# Reshaping a Nanobody Interface with Glutaredoxin

A glutamate on a helix of Salisediminibacterium glutaredoxin accepts hydrogen bonds from three consecutive backbone positions of the nanobody considered here. Beside it lie a small nonpolar patch and the exposed edge of a strand. All structures are computed, and every statement about binding is a prediction from a modelled interface, not a measurement.

Target sequence: MISEPITVYISKGCPYCEKVIAHLEEHDATFQVKNVSEDDDAFKEWKSINPMGTPLTVKGDRQVLGFSAEKLDALI

Starting binder: QVQLQESGGGLVQAGGSLRLSCAVSGITDIIPKMYWYRQAPGKQRELVAIIRLTKPPEYADSAKGRFTISRDNTKNTVYLQMDNLKPEDTAVYYCNARINGRDYWGQGTQVTVSS

Predicted starting complex, target first:
Amino acid sequence: MISEPITVYISKGCPYCEKVIAHLEEHDATFQVKNVSEDDDAFKEWKSINPMGTPLTVKGDRQVLGFSAEKLDALI
Amino acid sequence: QVQLQESGGGLVQAGGSLRLSCAVSGITDIIPKMYWYRQAPGKQRELVAIIRLTKPPEYADSAKGRFTISRDNTKNTVYLQMDNLKPEDTAVYYCNARINGRDYWGQGTQVTVSS
Repeated sequence: MISEPITVYISKGCPYCEKVIAHLEEHDATFQVKNVSEDDDAFKEWKSINPMGTPLTVKGDRQVLGFSAEKLDALI
Repeated sequence: QVQLQESGGGLVQAGGSLRLSCAVSGITDIIPKMYWYRQAPGKQRELVAIIRLTKPPEYADSAKGRFTISRDNTKNTVYLQMDNLKPEDTAVYYCNARINGRDYWGQGTQVTVSS
């Protein structure tokens, strides 16, 4: 069974980005990380999805802005 | 195309040190979890160390206290510092990552420890 990949969009100086990453790692989730401050392609992707802020965690059509353990757990 | 390439292997006398590197190309994403494995002649490939972004590294019992895994903050380059090397550390060392559901392996770098 192949599940949709989880992507976490982060930025420079993002206070909750490490918290999201730590939460995903604690739950042994598979994910990738894109830094919108340092990667122009990541910036364009993030802007097209939800430029309201970072961290933005995306799985298929679902997204979680900021940190919410409950909402993040629903993606895992 | 994503590619992993190890370097830094060689011949060293027992008690010596080597630093291995694993460079990732073909992707700009930050890879959260990367591994070092090794395979000695006639033996199965075994896990040596795991590095993550926020959790502490993990080590096989045979590596604890002698080997240190680390990563470059600005690159997807991972290192394995191997100190106090022993003949039983002789093996081909591989780096590995799972990216978008696929396993990627380097071609390996030979480490030979003479007594």

Numbering runs sequentially along each chain and follows no antibody scheme. The binder's CDR2 meets that glutamate, E25, through L53, T54 and K55, and covers target I21 and A22. In CDR1, I30 pairs backbone to backbone with target V33, while P32 rests against target F31 and Q32. Each step applies a few swaps to the incumbent, the best binder so far.

## 1. D29N, I30V and P32R

The predicted affinity of the D29N, I30V, P32R variant falls sharply. Binder D29 lies near the like charge of target D39, so a neutral amide might offer relief, but the other swaps shorten the side chain on target V33 and put a long cation against F31 and Q32. No reliable pose emerges, and the three effects cannot be separated.

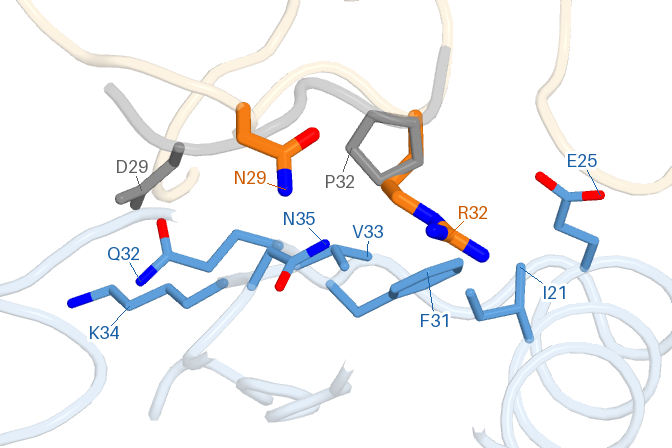
P32R and D29N are overlaid on the earlier pose near target F31, Q32 and K34, with old side chains gray, new ones orange and target residues blue. These views use one predicted model apiece and draw its polar contacts as dashes; a bond that most other predictions lack is treated as absent in the text.

## 2. T54Y and K55R

With T54Y and K55R, the binder's modelled hold loosens. Binder T54 hydrogen-bonds to target E25 and sits on I21 and A22, while binder K55 lies against E25. A rigid aromatic ring may fit this helix surface poorly, although the variant's placement is uncertain and arginine could share the blame.

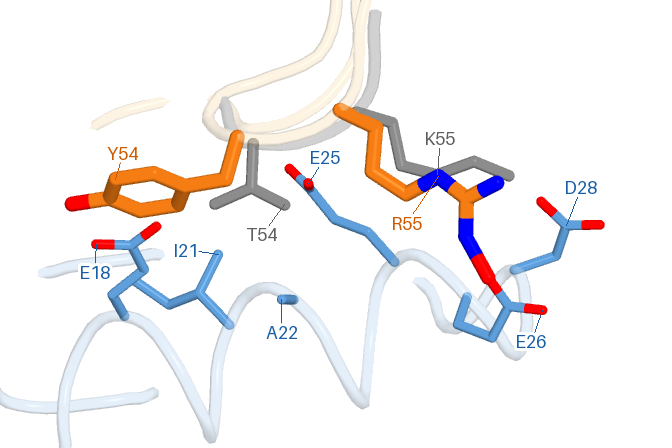
T54Y and K55R appear beside target I21, A22 and E25.

## 3. D29E, I30F and K55R

Predicted binding after D29E, I30F and K55R is far worse than the incumbent's. Glutamate retains the negative charge near target D39, and phenylalanine demands more room where binder I30 meets target V33. Crowding of the backbone pairing is plausible, but there is no dependable structure to confirm it.

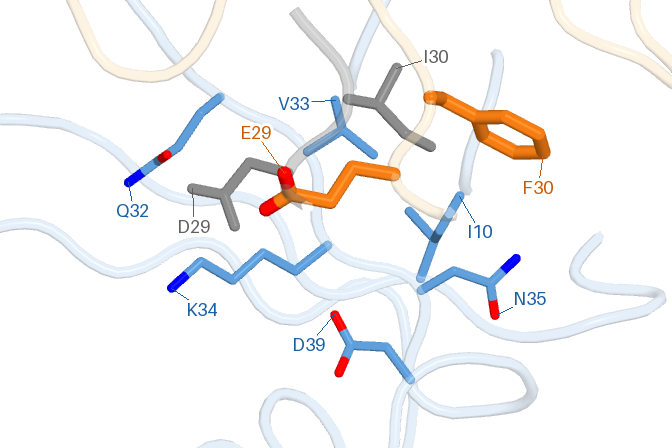
D29E and I30F are shown with target V33, K34 and D39.

## 4. I30L and K55R

Evaluated together, I30L and K55R hurt predicted binding. Both are conservative: leucine moves a branch of the side chain that touches target V33, and arginine keeps the positive charge beside target E25. The model nevertheless settles on no clear pose, suggesting that shape matters at one or both positions.

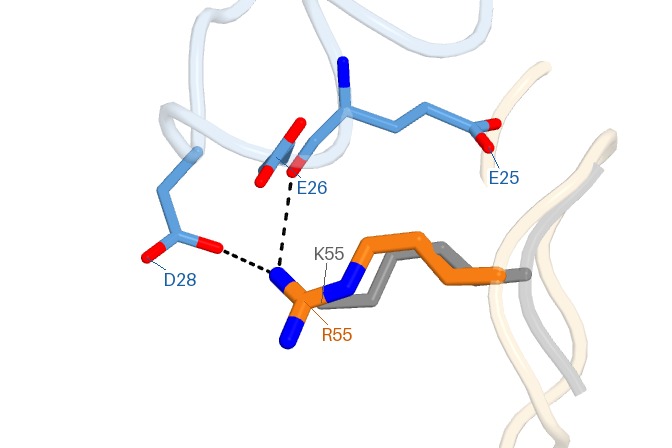
K55R is shown near target E25, E26 and D28.

## 5. D29S, R52E and L53G

The computed interaction of the D29S, R52E, L53G variant loses much of the incumbent's strength. Serine shortens the residue on target K34, glutamate puts an acid near target E25 and D28, and glycine removes the side chain covering target I21. Repulsion and lost packing are reasonable inferences, though the new geometry is unresolved.

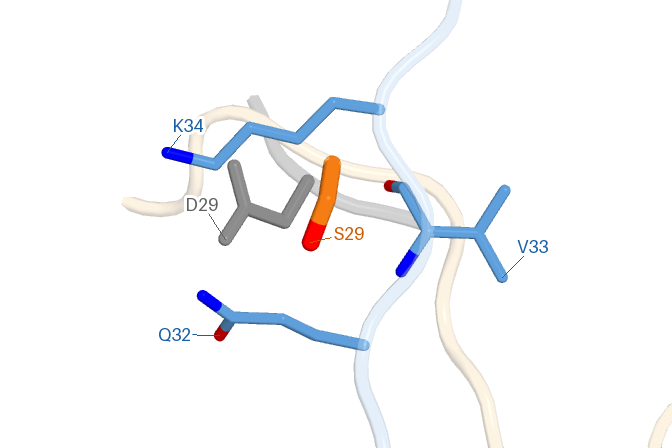
D29S is superimposed on the earlier pose beside target Q32, V33 and K34.

## 6. I30V and L53E

In models of the complex, the I30V, L53E variant binds far less favorably than the incumbent. Valine trims the side chain on target V33, while glutamate brings a charge to nonpolar target I21, close to the acidic E25. That mismatch seems costly, but no trustworthy pose shows its effect.

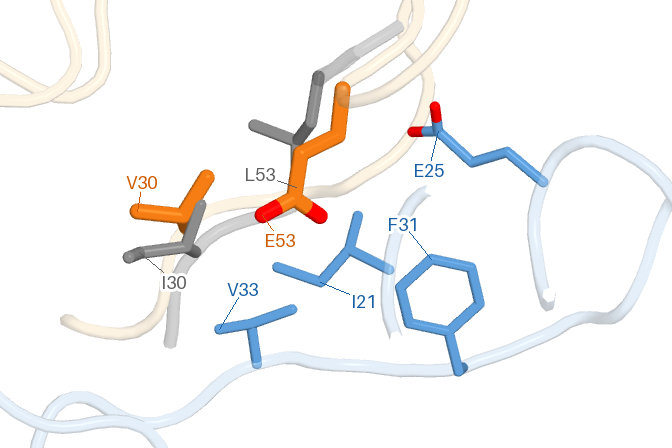
L53E and I30V are laid onto the earlier pose near target I21, E25 and V33.

## 7. I30L, R52K and K55R

The expected affinity of the I30L, R52K, K55R variant drops steeply. It differs from the variant of step 4 only by R52K, so lysine appears to add a penalty in this background. Binder R52 merely grazes target E25 and D28, and the variant cannot be placed reliably, so the contacts leave this unexplained.

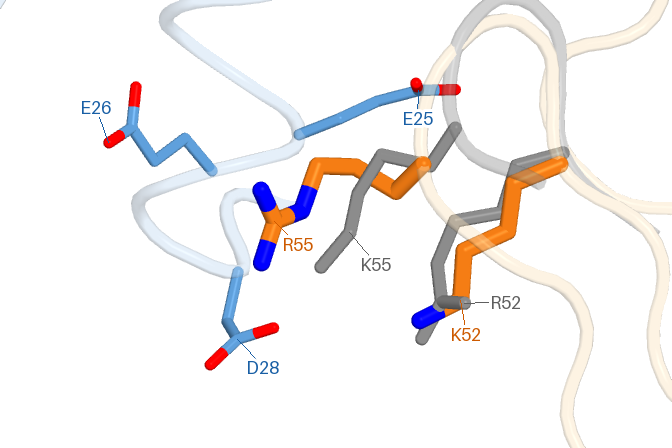
K55R and R52K appear with target E25, E26 and D28.

## 8. L53T and T54N

With L53T and T54N, the predicted hold loosens greatly. Both positions cover target I21 and offer their backbones to E25. The replacements are more polar and probably suit the nonpolar patch less well, although their actual arrangement remains uncertain.

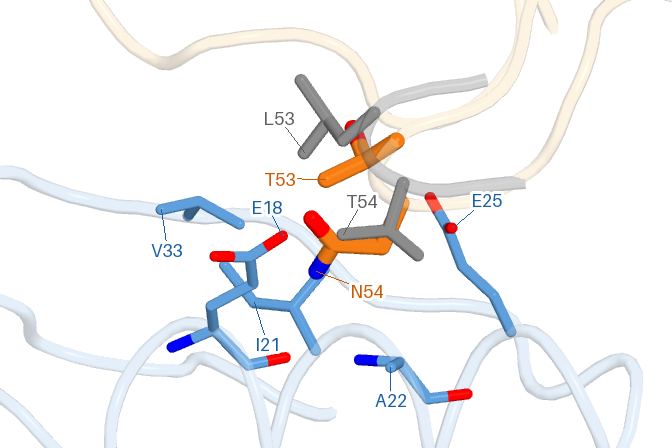
T54N and L53T are overlaid on the earlier pose beside target I21, A22 and E25.

## 9. P32M, R52K and L53H

Modelled binding after P32M, R52K and L53H is much worse than the incumbent's. Methionine lengthens the residue against target F31 and Q32, histidine puts a polar ring where leucine covers target I21, and the lysine from step 7 returns. Without a convincing pose, any of them could be responsible.

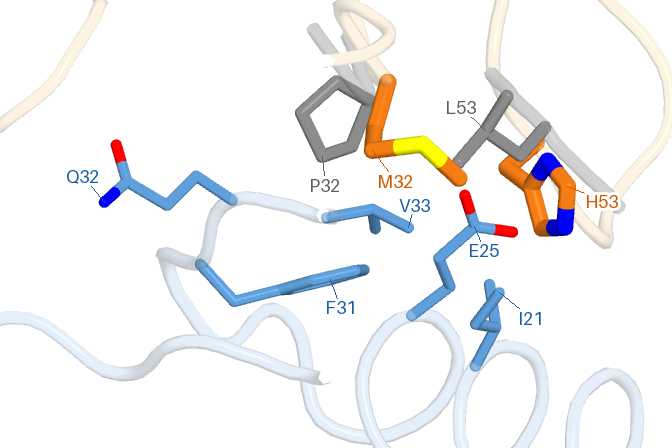
P32M and L53H are placed on the earlier pose near target I21, F31 and Q32.

## 10. T28Y, R52H and T54I

Taken together, T28Y, R52H and T54I neither help nor hurt predicted binding appreciably. Binder Y28 leans on target D39 in place of a hydrogen bond, and binder H52 only brushes target E25. Isoleucine at 54 gives up threonine's side-chain bond to E25 but keeps the backbone bond and extends its packing to target E18. Added packing may offset the lost bonds. The starting design remains the incumbent.

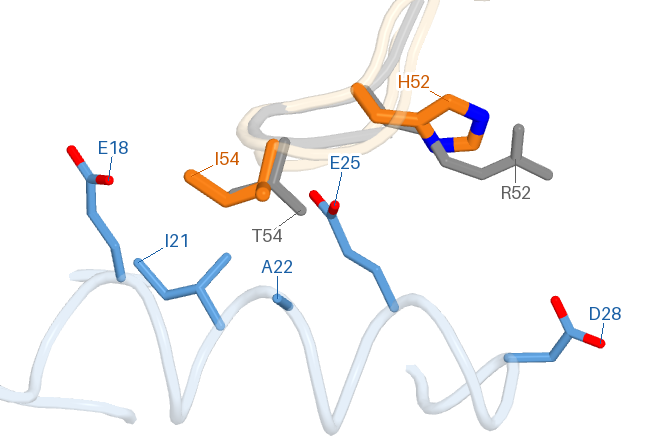
T54I and R52H are shown with target E18, I21, A22 and E25.

## 11. I30V and L53I

The predicted interaction of the I30V, L53I variant is far weaker than the incumbent's. The residues facing target V33 and I21 stay aliphatic, but one loses a carbon and the other branches closer to its backbone. No firm pose results, which suggests that hydrophobicity alone is insufficient for this pair.

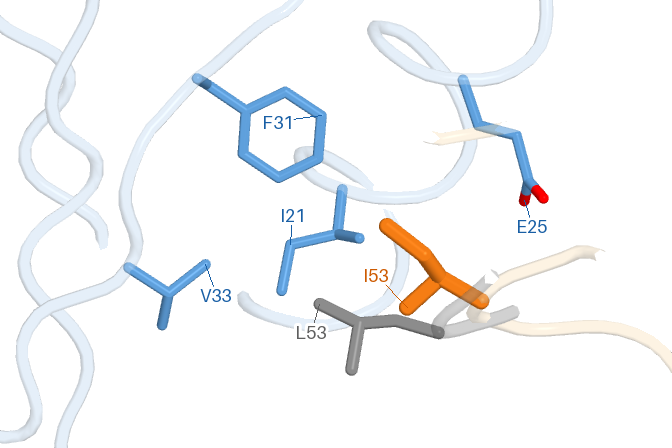
L53I appears among target I21, E25, F31 and V33.

## 12. P32A and R98T

In the modelled complex, the P32A, R98T variant binds more favorably than the incumbent. Proline has no amide hydrogen to donate, whereas alanine does, and binder A32 now forms a backbone-to-backbone hydrogen bond with target F31 while still resting against it. In CDR3, T98 touches target T30, where arginine had no stable contact.

Elsewhere, binder R52 gains a salt bridge to target D28, binder D29 and N100 reach target Q32, and D29 escapes the like charge of target D39. Longer strand pairing is an attractive explanation, although neither swap is tested alone. Both are carried forward.

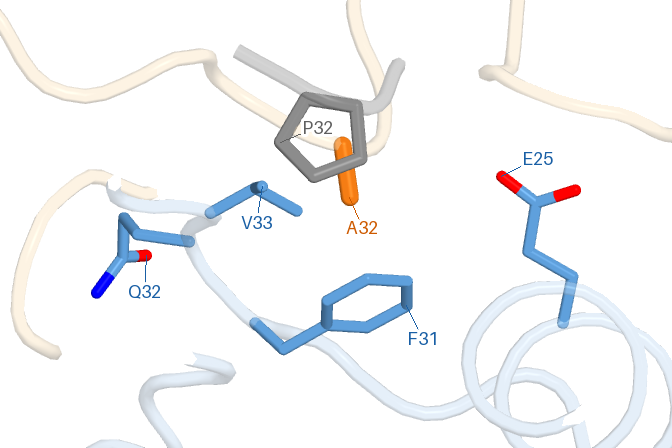
P32A is shown beside target F31, Q32 and V33.

## 13. D29S, L53M and G101N

The predicted affinity of the D29S, L53M, G101N variant increases. Serine trades aspartate's salt bridge with target K34 for a hydrogen bond to Q32. Flexible methionine keeps leucine's contacts and also reaches target V33, spanning helix and strand. Where glycine scarcely met the target, asparagine bonds to the backbone of target S3 and lies against P5.

These gains apparently outweigh the loss of binder I30's packing on target V33 and binder N100's bond to target Q32. The variant becomes the incumbent.

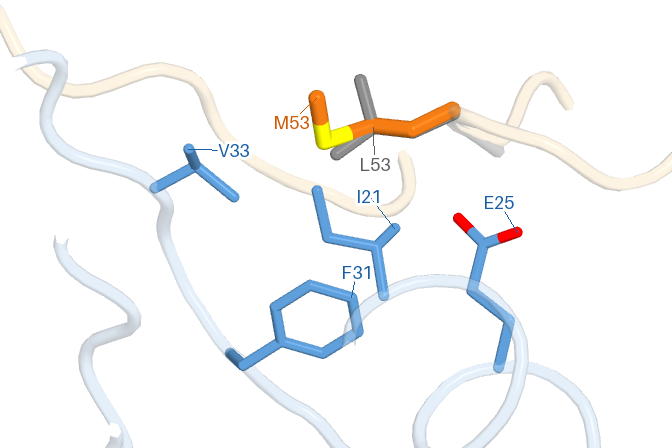
L53M is shown with target I21, E25 and V33.

## 14. I30V, I31H and A32R

With I30V, I31H and A32R, the computed hold loosens severely. Binder I30 and A32 supply the backbone bonds to target V33 and F31, while I31 between them makes little contact. Arginine may be too large for this close approach, consistent with step 1, but both variants also carry I30V and neither has a secure pose.

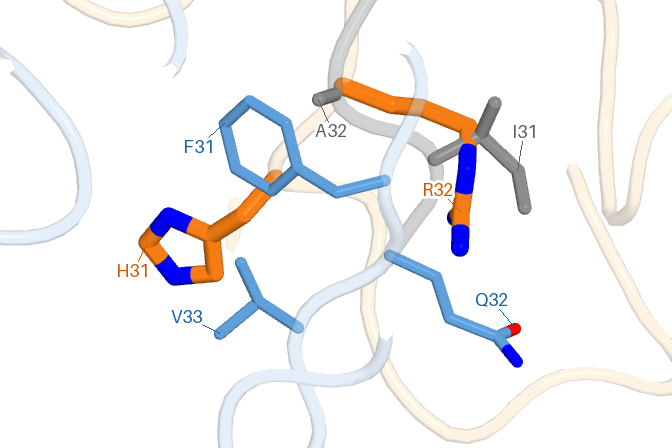
A32R and I31H appear near target F31, Q32 and V33.

## 15. K33R and R52H

Predicted binding after K33R and R52H is better than the incumbent's. Binder K33's salt bridge to target D28 gives way to hydrogen bonds from arginine to target T30 and the backbone of A29, as suits a guanidinium group with several donors. Histidine at 52 largely withdraws from target E25, and binder K55 takes up a salt bridge with D28. The new bonds point toward R33 without isolating it, and both swaps are kept.

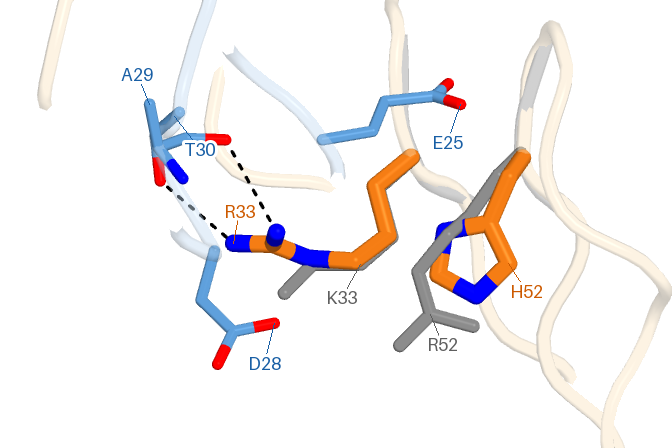
K33R and R52H are shown with target E25, D28, A29 and T30.

## 16. A32P and N101S

On evaluation, A32P and N101S badly hurt predicted binding. Proline still touches target F31, but the backbone hydrogen bond disappears. Serine keeps the bond to target S3 while losing asparagine's packing on I2 and P5, and binder K55 loses its bridge to target D28. The result mirrors step 12 and supports a role for the free amide at 32, though serine may contribute.

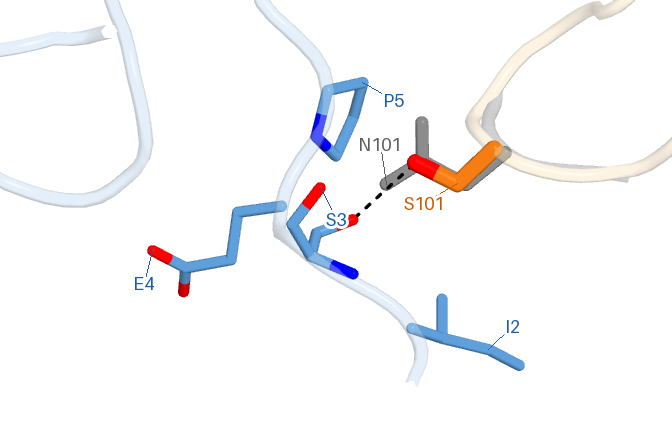
N101S appears beside target I2, S3, E4 and P5.

## 17. A32V and T98L

The modelled interaction of the A32V, T98L variant loses considerable strength against the incumbent. Both swaps enlarge small residues that sit directly on the target, at F31 and T30 respectively. The extra bulk may push the paired backbones apart, but the pose is too uncertain to tell.

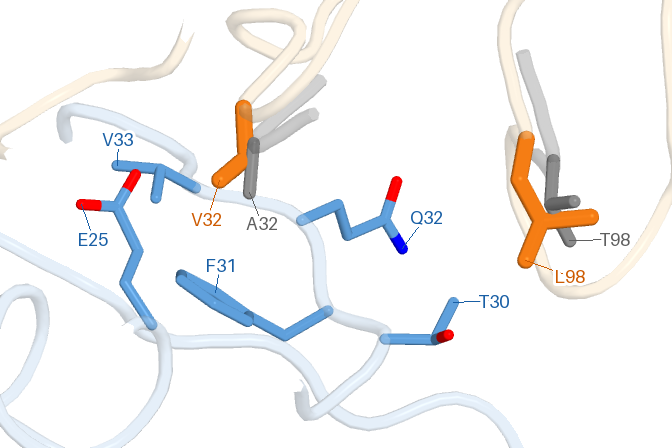
A32V and T98L are shown near target T30, F31 and Q32.

## 18. I30L, R33F and K55N

In the computed complex, the I30L, R33F, K55N variant binds much less favorably than the incumbent. Phenylalanine cannot supply arginine's hydrogen bonds to target A29 and T30, asparagine lacks the charge that pairs with target D28, and leucine reshapes the residue opposite target V33. Lost polar contacts are a likely cost, although no clear pose is available.

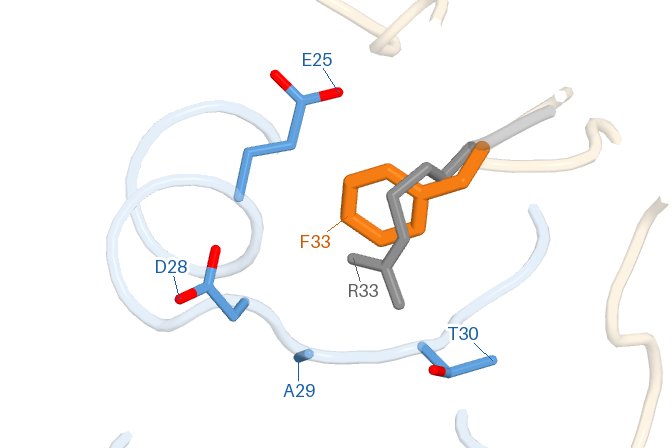
R33F is overlaid on the earlier pose beside target D28, A29 and T30.

## 19. T54M, N101D and D103N

The expected affinity of the T54M, N101D, D103N variant rises. Methionine forfeits threonine's side-chain bond to target E25 but keeps the backbone bond and spreads from I21 onto E18 and A22, much like isoleucine in step 10. Binder D101 leaves target I2 and P5, contacting S3 and hydrogen-bonding to it and to the backbone of E4. Binder position 103 has no lasting contact before or after, so its contribution is unexplained. All three swaps are retained.

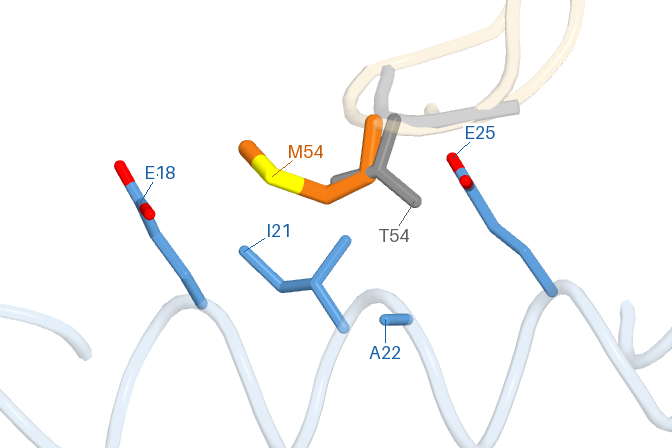
T54M is shown with target E18, I21, A22 and E25.

## The resulting design and what the target favors

The best design is that of step 19, predicted to bind far better than the start, with a confidently modelled interface. It carries D29S, P32A, K33R, R52H, L53M, T54M, R98T, G101D and D103N.

Final binder: QVQLQESGGGLVQAGGSLRLSCAVSGITSIIARMYWYRQAPGKQRELVAIIHMMKPPEYADSAKGRFTISRDNTKNTVYLQMDNLKPEDTAVYYCNATINDRNYWGQGTQVTVSS

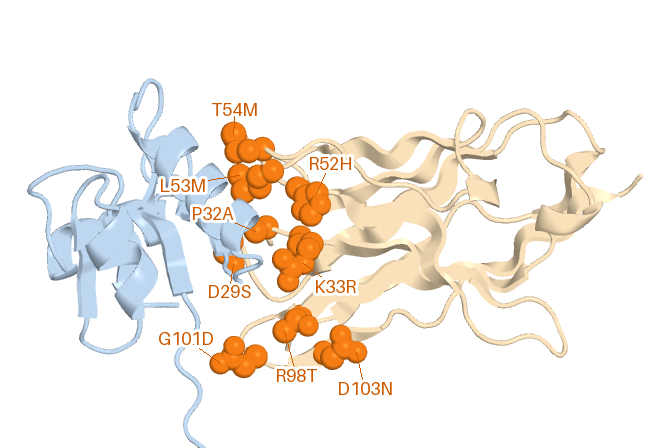
The final complex shows the target in pale blue and the binder in pale orange, with side chains that differ from the start as orange spheres.

The predictions favor a CDR1 that pairs with the target's strand, binder I30 with target V33 and binder A32 with target F31. Position 32 appears to need a small side chain and a free backbone amide. Around this pairing, binder T28, S29 and R33 provide hydrogen bonds to target D39, Q32 and the A29–T30 loop, respectively.

On the helix, the models favor keeping the backbone of binder residues 53 to 55 on target E25, with flexible nonpolar side chains at 53 and 54 covering I21 and its neighbors, and lysine at 55. A side-chain hydrogen bond from 54 seems dispensable. In CDR3, they favor a compact threonine at 98 against target T30, and asparagine or aspartate at 101 to engage the target's N-terminal loop.

The predictions disfavor proline or bulk at binder position 32, glycine or polar residues at 53, and an aromatic ring at 33. Every variant that replaces binder I30 or K55 also fares worse, however conservative the change. Because the swaps always come in groups, these preferences are better supported as a combination than as rules for single residues.